Engineer: The target is an AMP-dependent synthetase/ligase domain-containing protein from Nocardia.

Target sequence: MQTTADTLLIRPVSRSDAAVAVSTPEGTLTHRELDSWSNRLARVLLGMGAGPGVVVAVAVEPLIEDIVSRTAIAKTGATAVPAGTEVPAPAFGITTEDARGGLGDGIAWLVLDDRSTLLRYLTGSDAPLTDAELRGLRPAS

Starting nanobody sequence: QLQLVESGGGLVQAGGSMRLSCAASRNIELLQMGWHRQAPGKQRELVAKILGFFITYADSVKGRFTISRDNTKNTVYLQMNSLKVEDTAVYYCAAYDTSTDENYWGQGTQVTVSS

Analyst: All structures and effects on binding here are computed predictions, not measurements.

Engineer: Numbering sequentially along each chain, the first trial is F53L, in the binder's CDR2. What does Phe53 touch, and how does leucine compare?

Analyst: The starting design, our baseline, has no reliable pose on the target, so Phe53 has no assignable partners. The replacement is expected to hurt. The variant's pose is uncertain too, and contacts cannot explain the result.

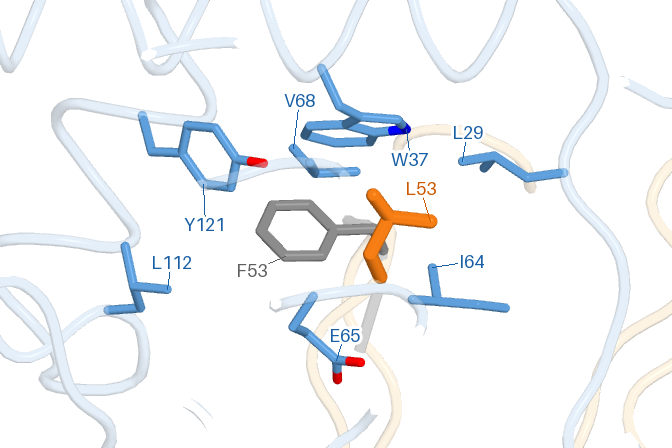
F53L with target Leu29, Trp37, Glu65, Val68 and Tyr121, showing the old side chain in gray, the new one in orange and target residues in blue. Only one of the repeated predictions is pictured each time, with dashes for its possible hydrogen bonds; a bond that most other predictions lack is treated as absent in the text.

Engineer: What about L30F, which puts an aromatic ring in CDR1?

Analyst: Leu30's partners are likewise unknown. Phenylalanine comes out behind in the prediction. The binder still has no settled placement, so I cannot say what the larger side chain meets.

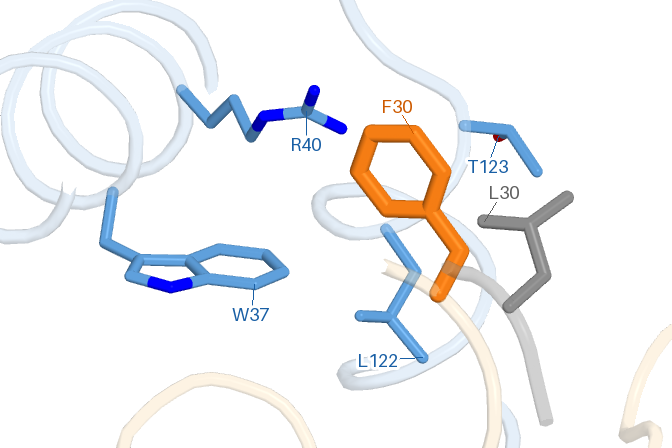
L30F with target Trp37, Arg40, Leu122 and Thr123.

Engineer: Back in CDR2, F53H keeps a ring but makes it smaller and more polar. How does that fare?

Analyst: This variant is expected to be a weaker binder than the baseline, and its pose is unresolved. Since neither leucine nor histidine stands in for Phe53, the position may need both aromatic shape and nonpolar character.

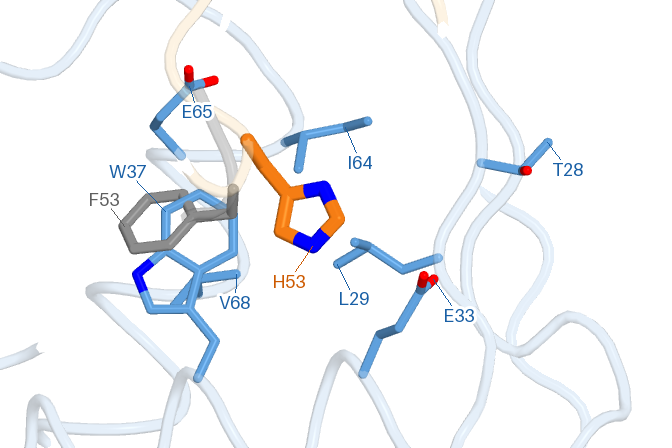
F53H with target Leu29, Glu33, Trp37, Glu65 and Val68.

Engineer: In CDR3, what happens when S99W trades a small hydroxyl side chain for a broad double ring?

Analyst: Ser99 has no dependable contacts to compare, and tryptophan is expected to hurt. No convincing pose emerges to show why.

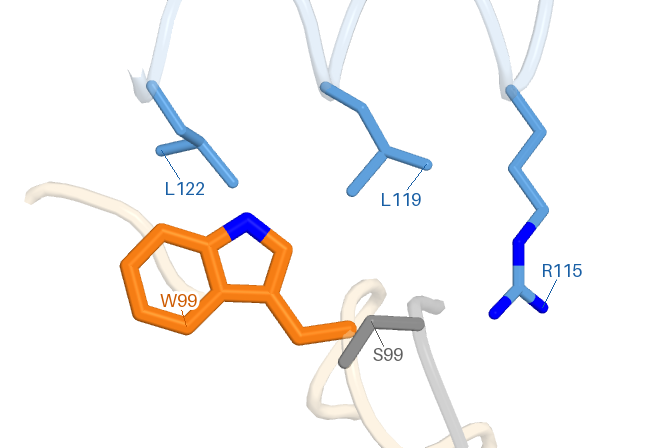
S99W with target Arg115, Leu119 and Leu122.

Engineer: And F54Y, which adds a hydroxyl to a CDR2 ring?

Analyst: Phe54 cannot be placed against the target in this baseline either. The tyrosine variant falls behind in the prediction. It also lacks a trustworthy pose, leaving the cause open.

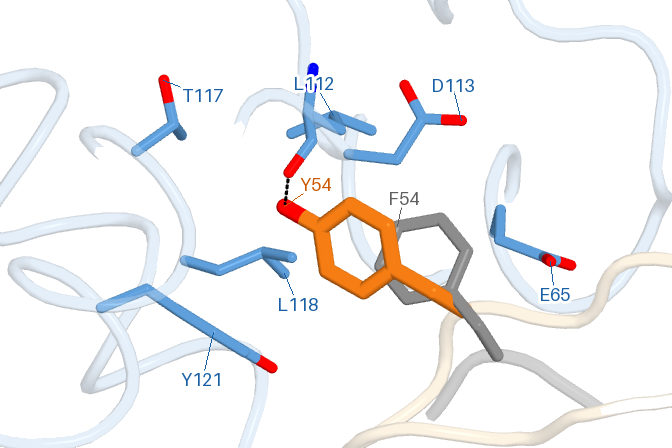
F54Y with target Glu65, Leu112, Asp113, Leu118 and Tyr121.

Engineer: L30D puts a negative charge in place of the CDR1 leucine. What is the effect?

Analyst: Aspartate is expected to hurt, with the binding geometry still undefined. Taken with L30F, this suggests that a moderately sized nonpolar side chain suits position 30. The starting design remains the baseline.

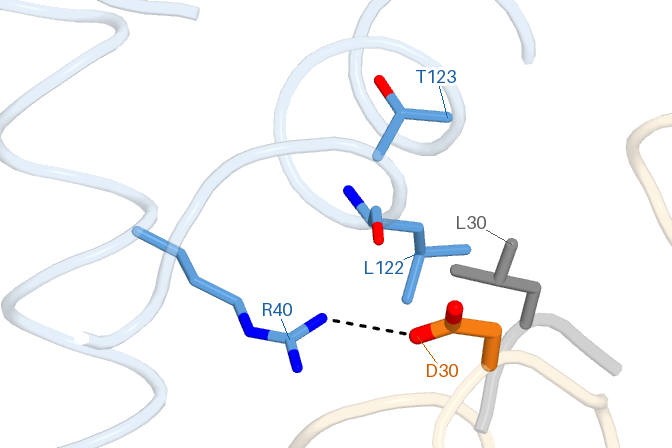
L30D with target Arg40, Leu122 and Thr123.

Engineer: How does S99M do, replacing the CDR3 serine with a long, flexible side chain?

Analyst: It comes out ahead in the prediction and becomes the baseline. There is now a credible pose, with Met99 resting against Leu122 and Thr123 on a target helix. Methionine probably offers nonpolar contact that serine cannot, while adapting to the surface more easily than the bulky tryptophan tried here.

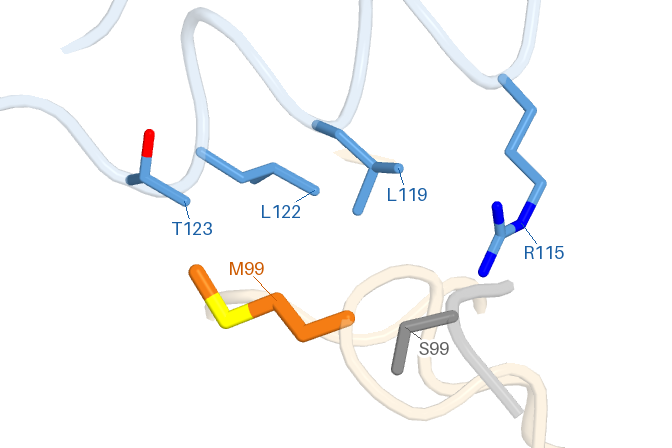
S99M with target Arg115, Leu119, Leu122 and Thr123.

Engineer: On that baseline, what does E29V do in CDR1?

Analyst: The binder's Glu29 lies near Asp126 in a target loop, putting like charges close together. The valine variant is expected to be a much weaker binder, and it loses the defined pose. Removing an apparent repulsion would ordinarily look attractive, so the contacts do not explain this. Glu29 might support the shape of CDR1, and it stays.

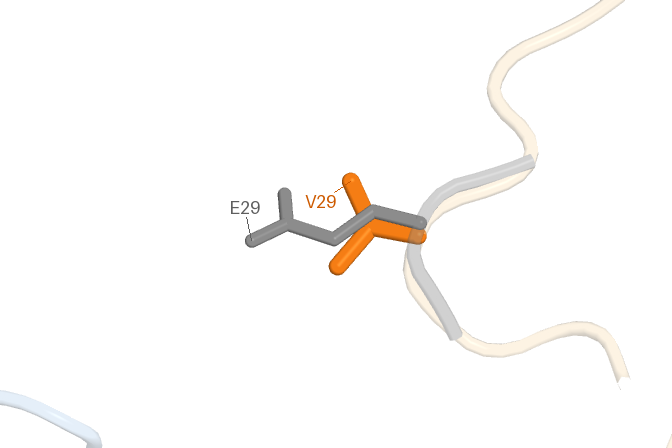
E29V laid onto the earlier design's pose, with no target residue close enough to draw.

Engineer: What about T100N, one small polar residue for another in CDR3?

Analyst: Thr100 makes no consistent contact with the target. The variant comes out about level in the prediction. Asn100 finds no lasting partner either, which probably explains the indifference, and the baseline keeps threonine.

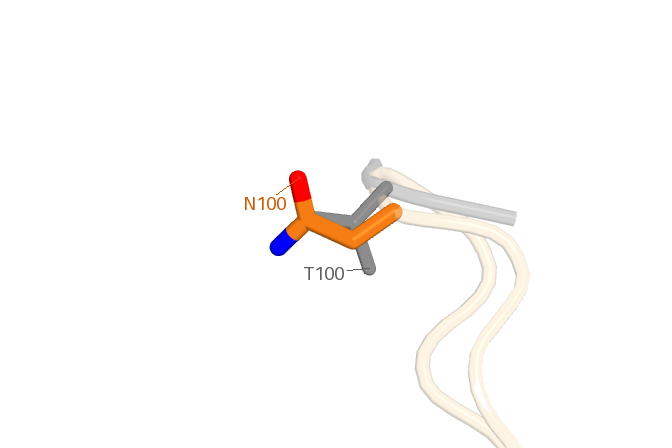
T100N, with no target residue near enough to be shown.

Engineer: F54L removes a ring from CDR2 but keeps the position nonpolar. Where does that ring sit, and what follows?

Analyst: Phe54 lies against target Glu65, Leu112, Asp113 and Leu118. Leucine is expected to help, and it is carried forward. Leu54 keeps only Glu65 and Asp113, but the binder's Phe53 now reaches target Leu112, and its Thr98 reaches target Leu119. The smaller side chain may let other parts of the binder settle closer, so a residue's own contacts need not tell the whole story.

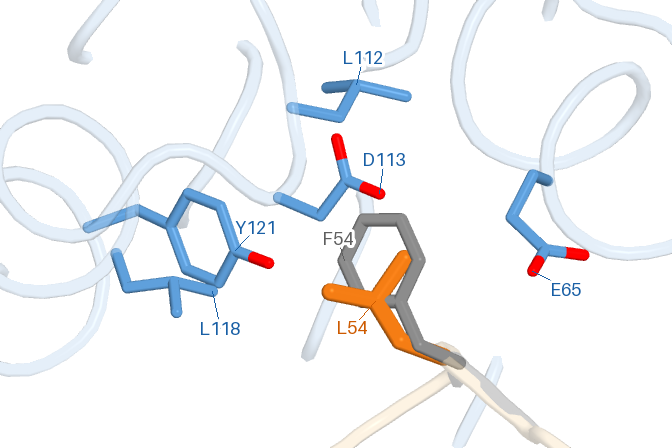
F54L with target Glu65, Leu112, Asp113, Leu118 and Tyr121.

Engineer: Nearby in CDR2, how does L51W compare?

Analyst: Leu51 sits on the target's helical Leu118 and Leu122. Tryptophan comes out far behind in the prediction. It touches the same leucines, but other contacts disappear: binder Leu30 with target Trp37, binder Phe53 with target Leu29, and binder Thr98 with target Leu122. The large ring probably props the surfaces apart.

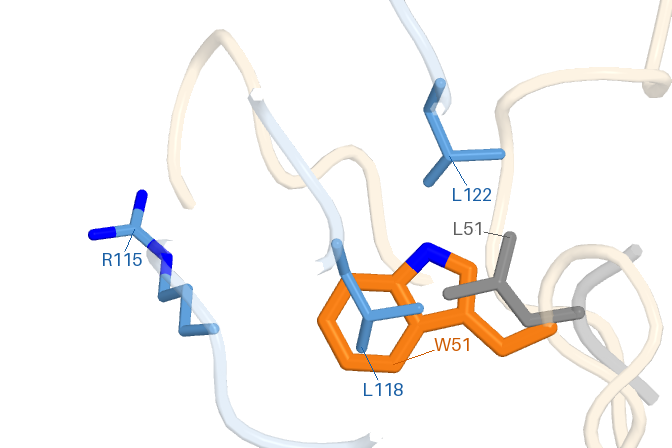
L51W with target Arg115, Leu118 and Leu122.

Engineer: L30F comes up again, now alongside Met99 and Leu54. What happens in this setting?

Analyst: Here Leu30 nestles against target Trp37 and Leu122. Phenylalanine is again expected to hurt. It keeps both partners and adds target Arg40, while the binder's Thr98 loses target Leu119 and Leu122. Extra bulk in CDR1 seems to come at the expense of the fit of CDR3.

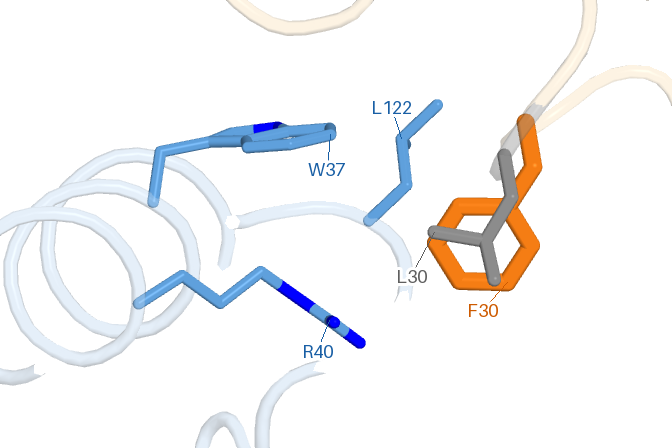
L30F with target Trp37, Arg40 and Leu122.

Engineer: What does L54N do, keeping roughly the same size but introducing an amide?

Analyst: Leu54 contacts target Glu65 and Asp113. With asparagine, the design is expected to be a far weaker binder and can no longer be placed reliably. Despite those acidic neighbours, the position appears to want a nonpolar side chain, perhaps because target Leu112 and Leu118 are also close. That would fit the earlier tyrosine result too.

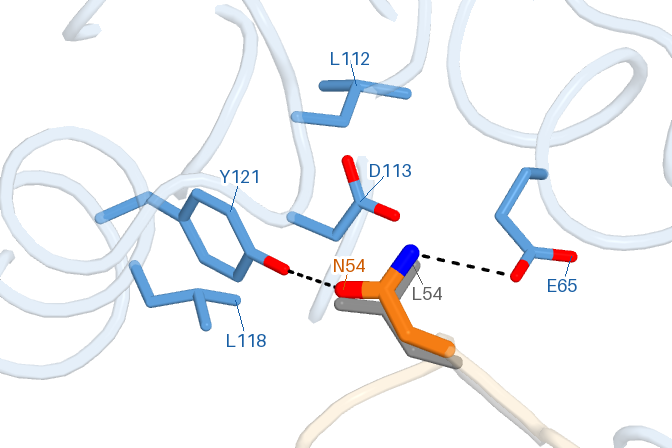
L54N with target Glu65, Leu112, Asp113, Leu118 and Tyr121.

Engineer: And I55T, one step further along CDR2?

Analyst: Ile55 only grazes target Glu26, Gly27, Ile64 and Glu65. The prediction puts threonine behind the baseline. Thr55 makes a backbone hydrogen bond with target Glu65, but that apparently does not compensate for losing isoleucine, whose nonpolar bulk may help hold the loop in shape.

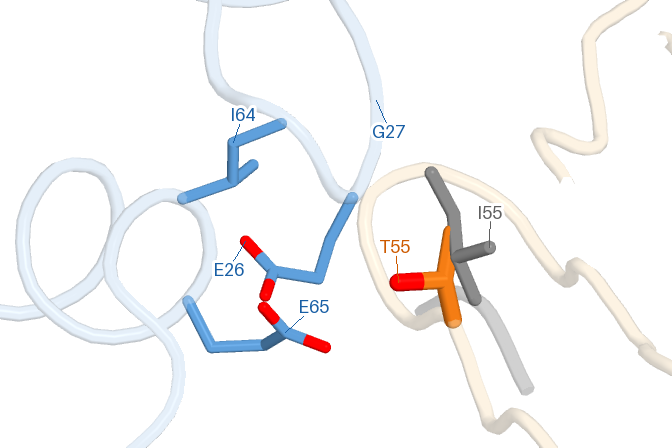
I55T with target Glu26, Gly27, Ile64 and Glu65.

Engineer: F53M swaps a CDR2 ring for a flexible chain. What surrounds Phe53 now, and how does the replacement fare?

Analyst: Phe53 occupies a largely hydrophobic pocket formed by target Leu29, Trp37, Glu65, Val68, Leu112 and Tyr121. Methionine is expected to hurt badly, and the pose becomes uncertain. Together with the leucine and histidine trials, this suggests that the pocket needs a flat, nonpolar ring among its own aromatic and aliphatic side chains.

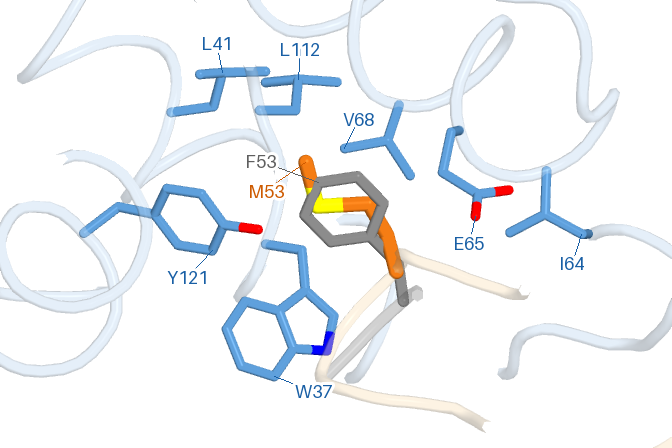
F53M with target Trp37, Glu65, Val68, Leu112 and Tyr121.

Engineer: What comes of T56K, which adds a positive charge to CDR2?

Analyst: Thr56 has no persistent partner on the target. The lysine variant is expected to be a stronger binder and takes over as the baseline. Lys56 forms a salt bridge with the target's Asp98. Its length and charge probably let it use an acidic group beyond threonine's reach.

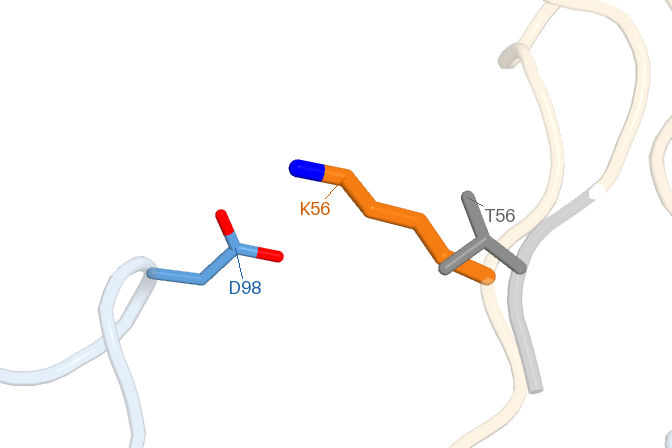
T56K with target Asp98.

Engineer: G52M adds a side chain where CDR2 has none. How does that turn out?

Analyst: Gly52 just brushes target Trp37. Methionine lands far behind in the prediction. Met52 itself contacts target Trp37, Tyr121 and Leu122, but the binder's Leu30, Leu51 and Phe53 lose target Trp37, Leu122 and Leu29, respectively. Glycine likely leaves the room those residues need to approach the target, so it stays.

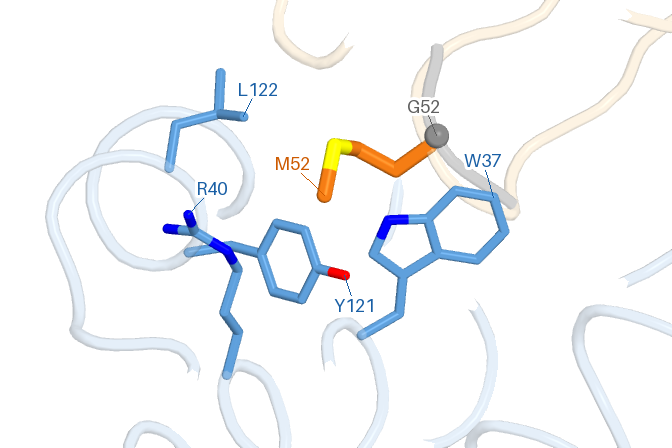
G52M with target Trp37, Arg40, Tyr121 and Leu122.

Engineer: What about T98Y, in the binder's CDR3?

Analyst: Thr98 has a backbone hydrogen bond with target Arg115 and leans on target Leu119 and Leu122. Tyrosine is expected to help and joins the baseline. Tyr98 preserves the hydrogen bond and the Leu122 contact, gives up Leu119, and lies against Arg115 and Leu118. Its ring plausibly covers this helical face better without disturbing the backbone interaction.

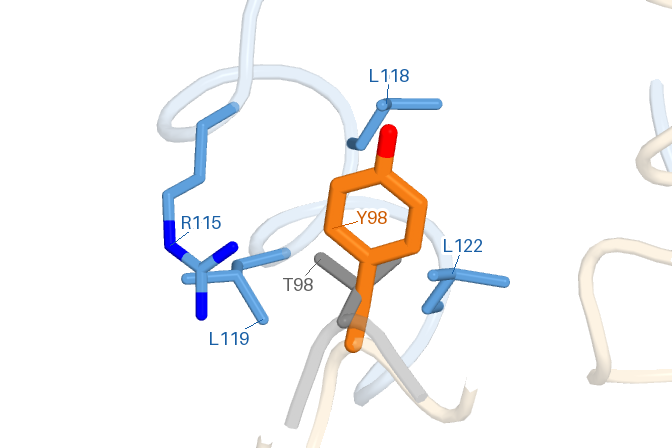
T98Y with target Arg115, Leu118, Leu119 and Leu122.

Engineer: Which design ranks highest overall?

Analyst: The one carrying F54L+T56K+T98Y+S99M. It is expected to be a much stronger binder than the start, and its interface is predicted with confidence.

Its sequence is: QLQLVESGGGLVQAGGSMRLSCAASRNIELLQMGWHRQAPGKQRELVAKILGFLIKYADSVKGRFTISRDNTKNTVYLQMNSLKVEDTAVYYCAAYDYMTDENYWGQGTQVTVSS

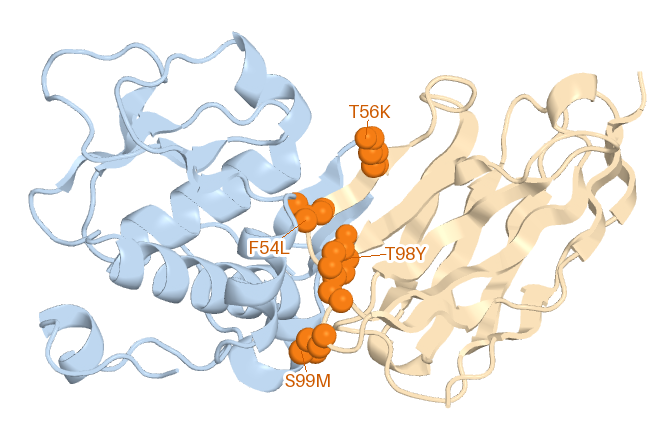
The whole final complex, with the target in pale blue, the binder in pale orange and the side chains that differ from the start as orange spheres.

Engineer: So what does this target want from a binder?

Analyst: The predictions favor a closely fitted, mostly nonpolar surface. At its centre is the binder's Phe53, in the pocket lined by target Trp37, Val68 and Tyr121. Around it they favor leucines: Leu30 against target Trp37 and Leu122, Leu51 against target Leu118 and Leu122, and Leu54, which in the final complex meets target Glu65, Leu112, Asp113 and Leu118. In CDR3, aromatic Tyr98 and flexible Met99 cover the target's helical stretch from Arg115 to Thr123, with Met99 now touching just Thr123.

Polar contacts complete the modelled interface. The binder's Tyr57 hydrogen-bonds to the backbone of target Glu26, and its Tyr96 to target Arg115, although no trial varies either tyrosine. Lysine is favored at position 56, but its salt bridge is not among the final complex's contacts, so that explanation is tentative. Glutamate is favored over valine at binder position 29 despite the nearby negative charge, while position 100 accepts threonine or asparagine.

Engineer: And what should a design avoid?

Analyst: The predictions argue against extra bulk at binder positions 30, 51 and 52, tryptophan at 99, more polar residues at 30, 54 and 55, and leucine, histidine or methionine in place of Phe53. Above all, they favor side chains that leave the surrounding fit intact over those that gain a contact while displacing their neighbours.